Reviewing a minibinder for an archaeal UPF0147 family protein

The target is a UPF0147 family protein from a Candidatus Woesearchaeota archaeon, possibly a single domain of it. Its site is a mostly helical face where an exposed tryptophan lies among small residues, with glutamates toward one side. None of these binders was made or tested, and all structures and binding effects are predictions.

Target sequence: MTEKEGVNNEAEKLNEIVDALSAINNDPAVPKSVREKVKNSIETLNQENLDLAVKINKSLQELEEITENQGIPAYTKTQIWGAVSLLESVPVEQ

Starting binder, 84 residues: QKSEEEEEKSERKKKREKRLKKRIYQMKEFAEEYEEKLEKKERRERGGGEEEEEEEIRELLMFLRFMRENIRRIEEALRKVISQ

Predicted starting complex, target first:
Amino acid sequence: MTEKEGVNNEAEKLNEIVDALSAINNDPAVPKSVREKVKNSIETLNQENLDLAVKINKSLQELEEITENQGIPAYTKTQIWGAVSLLESVPVEQ
Amino acid sequence: QKSEEEEEKSERKKKREKRLKKRIYQMKEFAEEYEEKLEKKERRERGGGEEEEEEEIRELLMFLRFMRENIRRIEEALRKVISQ
């Protein structure tokens, strides 16, 4: 089923991103305010009736706000940048 | 004369390009701080072999590998934006 590989690839990337964000959300060493914002991004990515580009860009905006906060721990910032890098790797509309 | 749709696409491309460049810069500066920490720990380890210091060095190496992978991924995204 070769045509399913293209659709599965996008779904697999979204699952990978959600898994990375869920790991952040479940990590008690991550500040609670960050975990709450990460949860919002997970909810955005899980909405089935939104365009993929809308989900990606909204999540990127939310995560960018976290990384621009100077008060978060270094490893938390790195975890968020891991998710951001995955989001940026998803093809979006031109 | 360009259409409004083409101008909006060009502006979105420029904004994304700026965002990706800013992220790469920030991530590289951040990683540099931890590269300096790694260098200091490697210099202090002379008769080392204490498990705690070896574990800290391994953790820093894993952290830096993760950061480098993230940076490469964003650099690839930037290349794709520029080539569009």

The binder began with two helices against the site. On the first, R16, R19, K22 and R23 paired with target glutamates, while Q26, M27 and F30 lay against target W81. The second ran past target T78 and S85. Each step applied a set of swaps to the working design, the best so far.

With F63->A/F66->I/R73->E applied, predicted binding weakened. Binder R73 had hydrogen-bonded to target S85 and rested against L86 and S89, whereas the glutamate only grazed S85. Binder I66 still met target T78, but A63 hardly reached it. Salt bridges to target E68 and E88 also went.

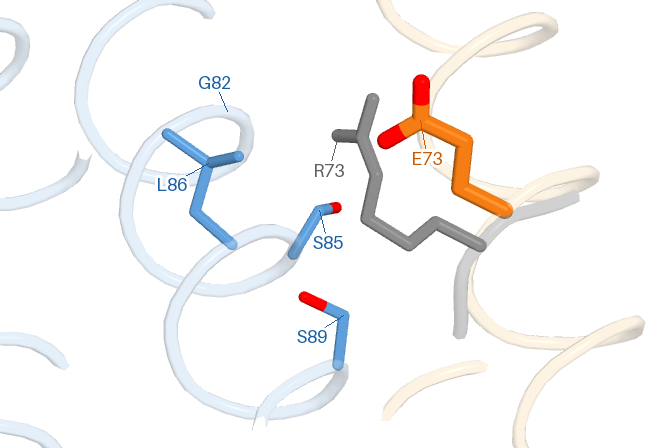
R73->E beside target S85, L86 and S89, with the old side chain gray, the new one orange and target residues blue. Only one of the repeated predictions is pictured each time, with dashes for its possible hydrogen bonds; the text goes by what most predictions agree on, which may be fewer bonds.

In the model, L20->I/I74->L/A77->G left the binder far worse at binding. Binder positions 20 and 74 kept their partners, but G77 lost target E88, as did the salt bridge from binder R23. Glycine may also have destabilized the second helix.

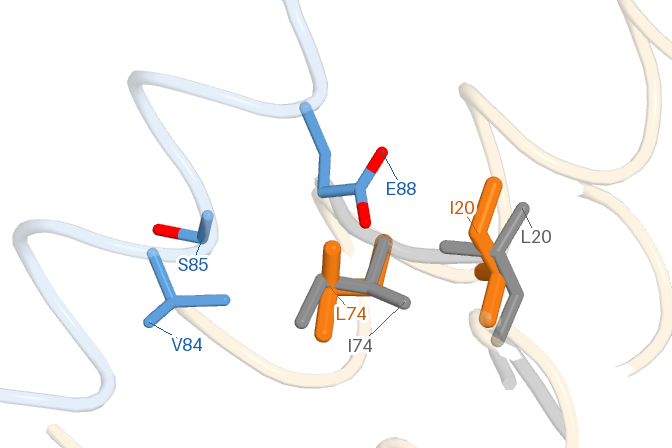
I74->L and L20->I near target V84, S85 and E88.

Per the model, F30->W/M67->L/A77->L probably impaired recognition. Binder W30 covered the same target residues as phenylalanine, while L67 gave up target W81. The bulkier binder L77 added target S85 and S89, but binder R16 lost its salt bridge to E88 and K22 its bridge to E68.

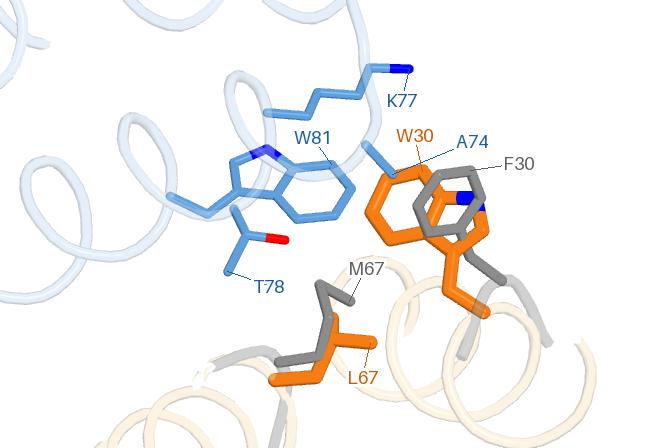
F30->W and M67->L near target K77, T78 and W81, with the old binder overlaid on the new pose.

The L20->I/A77->I variant was expected to bind less tightly than the working design. Binder I20 stayed on target E88, but I77 shifted to target S85 and S89, and binder N70 lost its hydrogen bond to S85. A branched side chain at 77 may have disturbed how the helix sat.

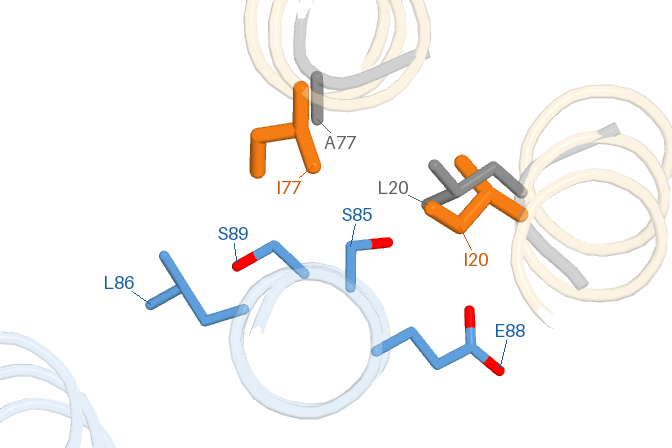
A77->I and L20->I near target S85, E88 and S89, with the old binder overlaid on the new pose.

The modeled complex suggested that F30->M/N70->E/Q84->R loosened binding greatly. No reliable pose emerged, so the new contacts were unknown. The swaps removed a binder ring lying across target A74, K77 and W81 and put a charge where binder N70 had bonded to target S85.

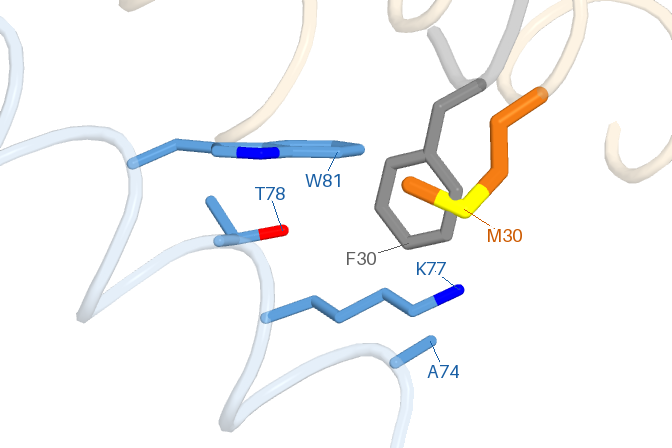
F30->M near target A74, K77 and W81.

When Y34->V/F63->N/I74->Y was applied, predicted binding fell sharply, and again the binder could not be placed with confidence. Aromatic contacts with target A74 and T78 had been removed, and a large ring may not have fitted where binder I74 met target S85.

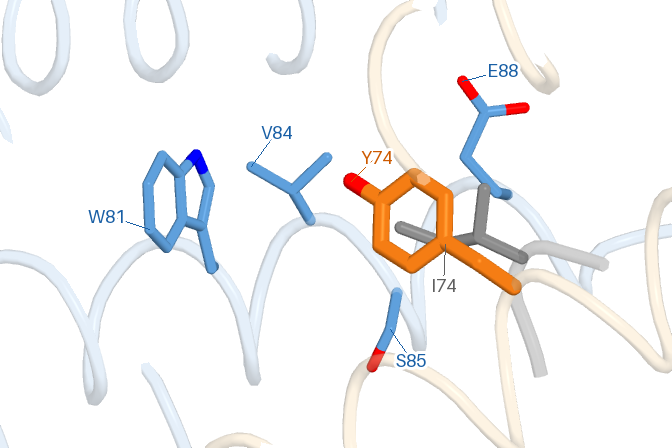
I74->Y near target W81, V84, S85 and E88.

In this model, R19->Y/F30->L/R73->L appeared to make a much poorer binder, with no dependable pose. One binder arginine had paired with target E88 and the other had hydrogen-bonded to S85. Losing both, along with the ring beside target W81, plausibly left too little to hold it.

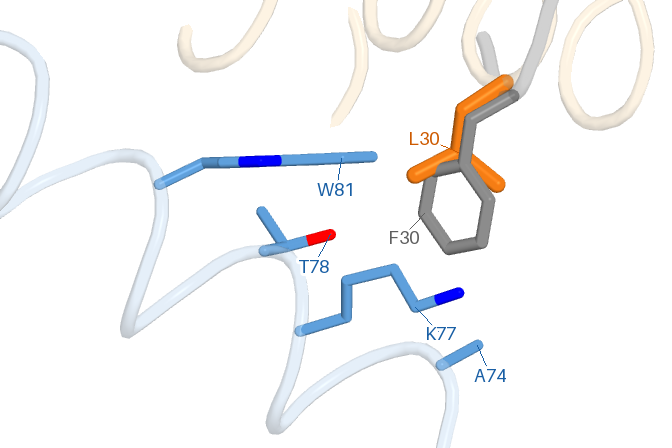
F30->L near target K77 and W81, with the variant overlaid on the earlier pose.

By prediction, F66->N/N70->S probably enhanced recognition, and it became the working design. Binder N66 only brushed target T78, and S70 traded the hydrogen bond to target S85 for faint contact with W81, G82 and S85. Binder F63 gained target Y75. The contacts hardly explained the gain, though smaller side chains may have let the helix settle more comfortably.

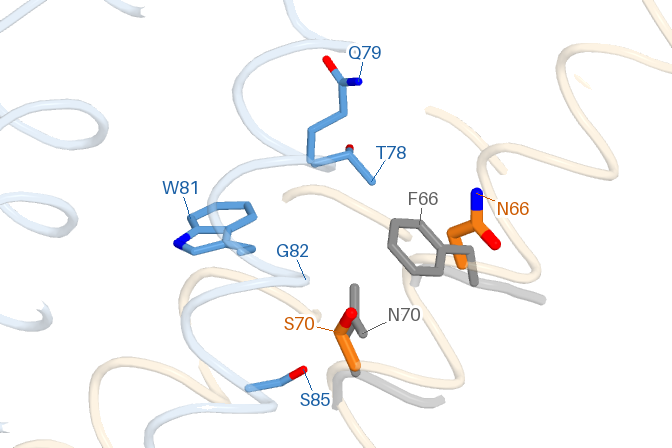
N70->S and F66->N near target T78, W81, G82 and S85.

The R23->F/F30->D/F63->D variant was predicted to bind more tightly and was carried forward. Binder F23 gave up arginine's salt bridges to lie against target E64, W81 and V84. Binder D30 replaced nonpolar packing with a salt bridge to target K77 and a hydrogen bond to W81, while D63 made only light contact. Target W81 now had both a ring and an acid beside it, which may have suited its flat face and ring NH.

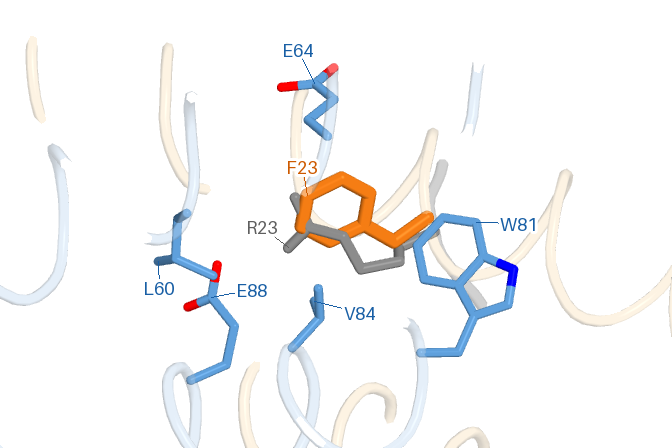
R23->F among target L60, E64, W81 and V84.

The model suggested that R19->E/M27->V loosened binding severely, leaving no trustworthy pose. The charge reversal at binder 19 would be expected to repel its former partner, target E88. Valine was also shorter than the binder methionine that had reached target W81.

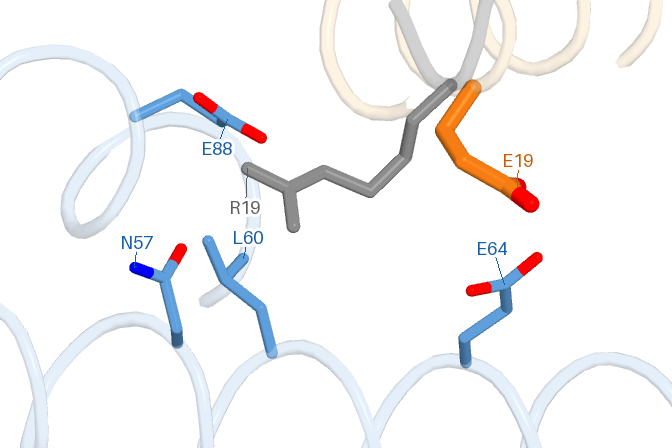
R19->E near target N57, E64 and E88, with the variant overlaid on the earlier pose.

With L20->Q/M27->L applied, computed binding weakened drastically and the pose became uncertain. Binder L20 had rested against target E88, and M27 against W81. Either the polar glutamine or leucine's less adaptable shape could have spoiled that fit.

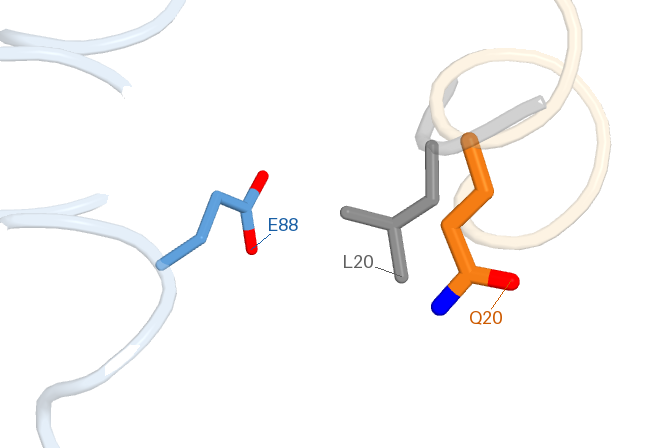
L20->Q beside target E88, with the variant overlaid on the earlier pose.

In the model, M27->E/N66->D left the binder far worse at binding, with no settled placement. Binder N66 had scarcely met target T78, so suspicion fell more on the charge replacing methionine against target W81. All three replacements of binder M27 had now lost the pose, though each came with another swap.

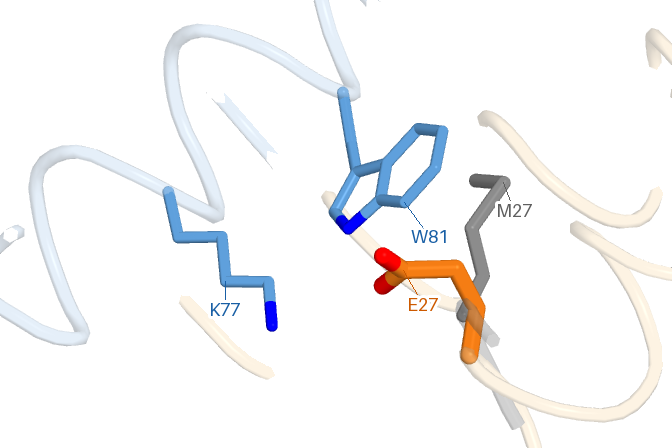
M27->E near target K77 and W81, with the variant overlaid on the earlier pose.

Per the model, K22->R/Q26->A/Y34->F probably improved recognition, and it became the working design. Binder R22 kept the salt bridge to target E64 but not E68, and A26 still touched W81. Binder F34 packed against target A74, giving up tyrosine's hydrogen bonds. Binder R19 gained a hydrogen bond to target N57, and F23 extended to L60 and E88, suggesting a better-seated first helix.

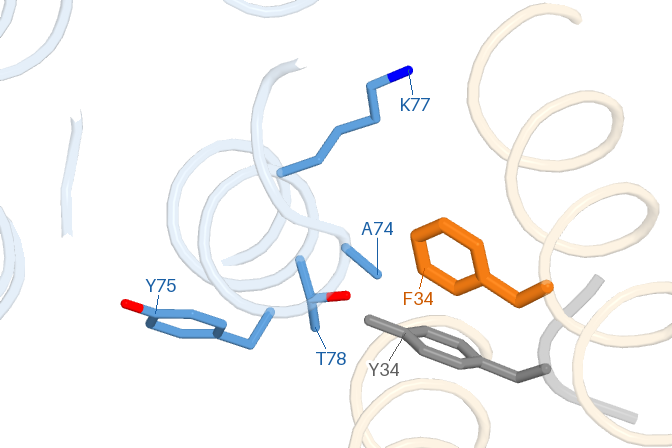
Y34->F near target A74, Y75 and T78.

The R12->Q/R16->Y/D30->Y variant was expected to bind far less tightly. Binder Q12 left target Q94, and Y16 merely leaned on E88, without arginine's salt bridge or backbone hydrogen bond. Binder Y30 abandoned target K77 and W81 for A74, Y75 and T78. The pose changed, plausibly because polar anchors went at both ends of the site.

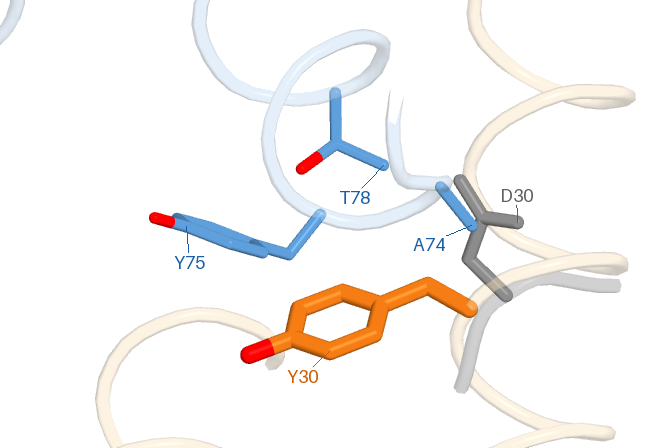
D30->Y near target A74, Y75 and T78, with the old binder overlaid on the new pose.

Modeling suggested that K15->A/F23->W/E36->R loosened binding greatly. Binder W23 gained a hydrogen bond to target E88 but lost L60, and binder D63 came off target T78. Binder positions 15 and 36 had no steady target contact before or after, so the larger ring was the likeliest cause.

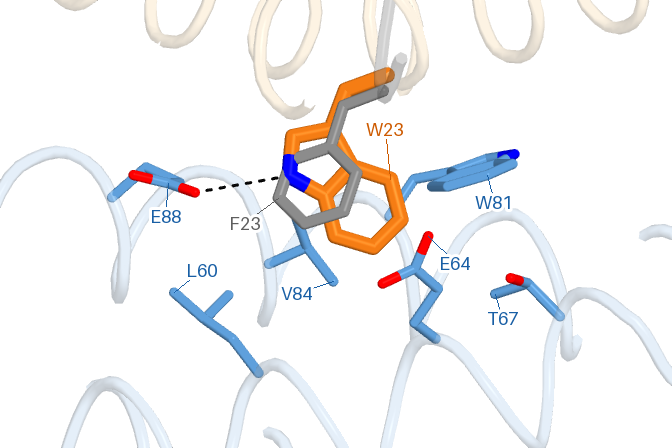
F23->W among target L60, E64, W81, V84 and E88.

When R12->K/F23->L/M62->Q was applied, predicted binding weakened markedly. Binder L23 reached neither target L60 nor V84, suggesting that it underfilled phenylalanine's space. Binder K12 lost target Q94, and R19 lost its hydrogen bond to N57. Binder position 62 stayed out of contact.

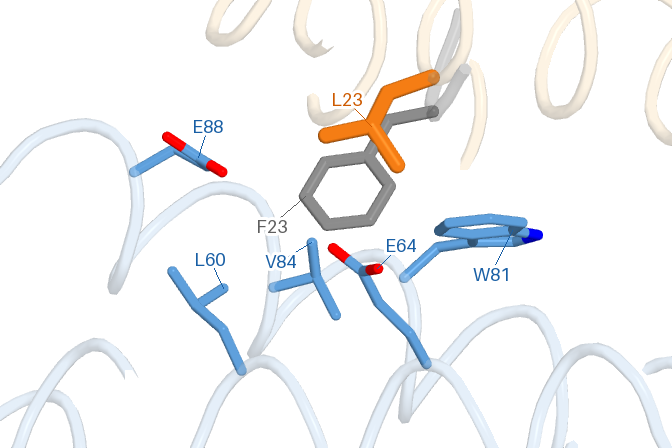
F23->L among target L60, E64, W81, V84 and E88.

In this model, Y25->K/E56->A/E76->Q appeared to leave binding about the same, and the working design stood. None of these binder positions had steady contact with the target before or after, which probably explained the tolerance.

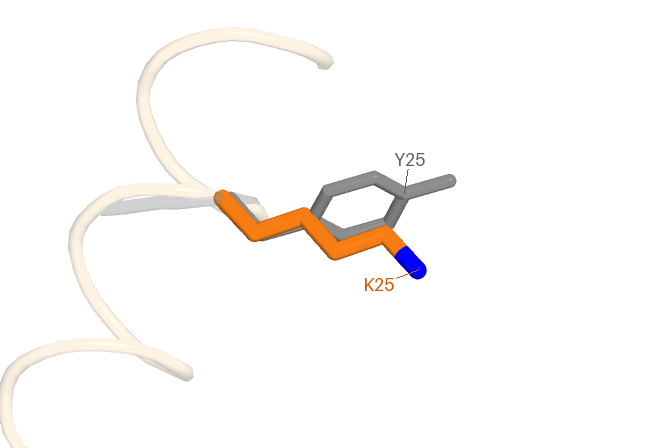
Y25->K, with no target residue close enough to be drawn.

By prediction, F34->Y/D63->L/S70->A probably left recognition about intact, and it was not adopted. Binder Y34 regained hydrogen bonds to target T78 and the A74 backbone. Binder L63 lost aspartate's bond to the target Y75 backbone but added packing on A74, while A70 made the same faint contacts as serine. Gains and losses may have offset each other.

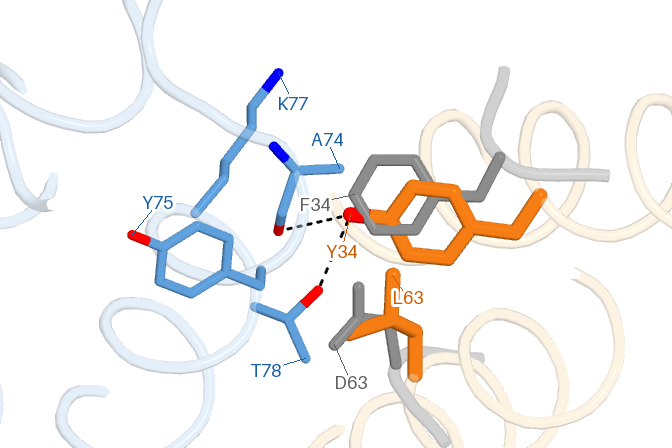
D63->L and F34->Y near target A74, Y75 and T78.

The R16->K/F23->Y/S70->R variant was predicted to bind far less tightly, and no credible pose was found. Binder R16 had held target E88 by both side chain and backbone, a grip lysine might not reproduce. Tyrosine added a hydroxyl near target L60 and V84, and arginine may have crowded the space by target G82.

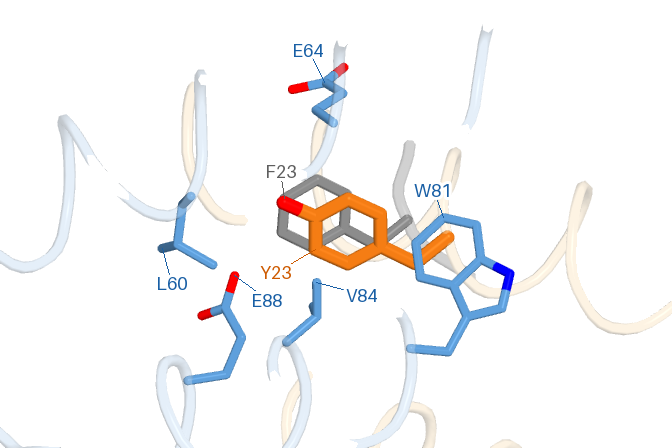
F23->Y among target L60, E64, W81, V84 and E88.

The best design overall carried K22->R/R23->F/Q26->A/F30->D/Y34->F/F63->D/F66->N/N70->S. It had a confidently modeled interface and was predicted to bind far better than the start.

Final binder: QKSEEEEEKSERKKKREKRLKRFIYAMKEDAEEFEEKLEKKERRERGGGEEEEEEEIRELLMDLRNMRESIRRIEEALRKVISQ

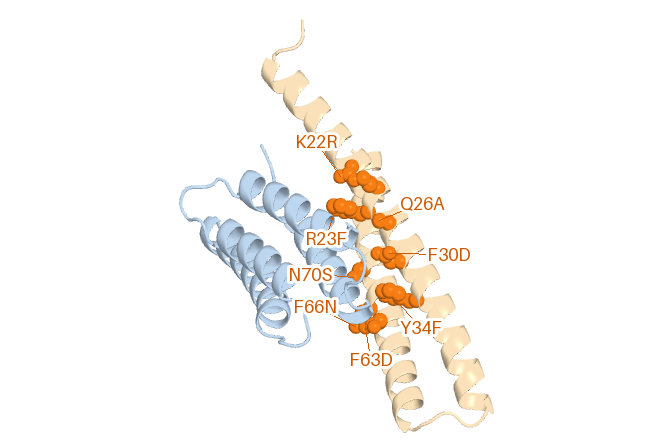
The whole final complex, with the target pale blue, the binder pale orange and side chains changed from the start as orange spheres.

No swap was tried alone, so single-position preferences remain inferences. The predictions favored surrounding target W81 with binder F23, A26, M27 and M67. Phenylalanine at 23 also reached target L60 and V84, and variants with leucine, tyrosine or tryptophan there all fared far worse. They favored aspartate at binder 30, pairing with target K77 and W81, and arginines at 16, 19 and 22 facing target E88 and E64, with L20 resting on E88.

On the second helix, the predictions favored a small residue at binder 70, with R73 and I74 against target S85 and alanine retained at 77. There was more latitude near target A74 and Y75, where F34 with D63 and Y34 with L63 did about equally well. The predictions argued against replacing binder M27 or F23, removing the arginines that held target E88, and putting long charged side chains at binder 70.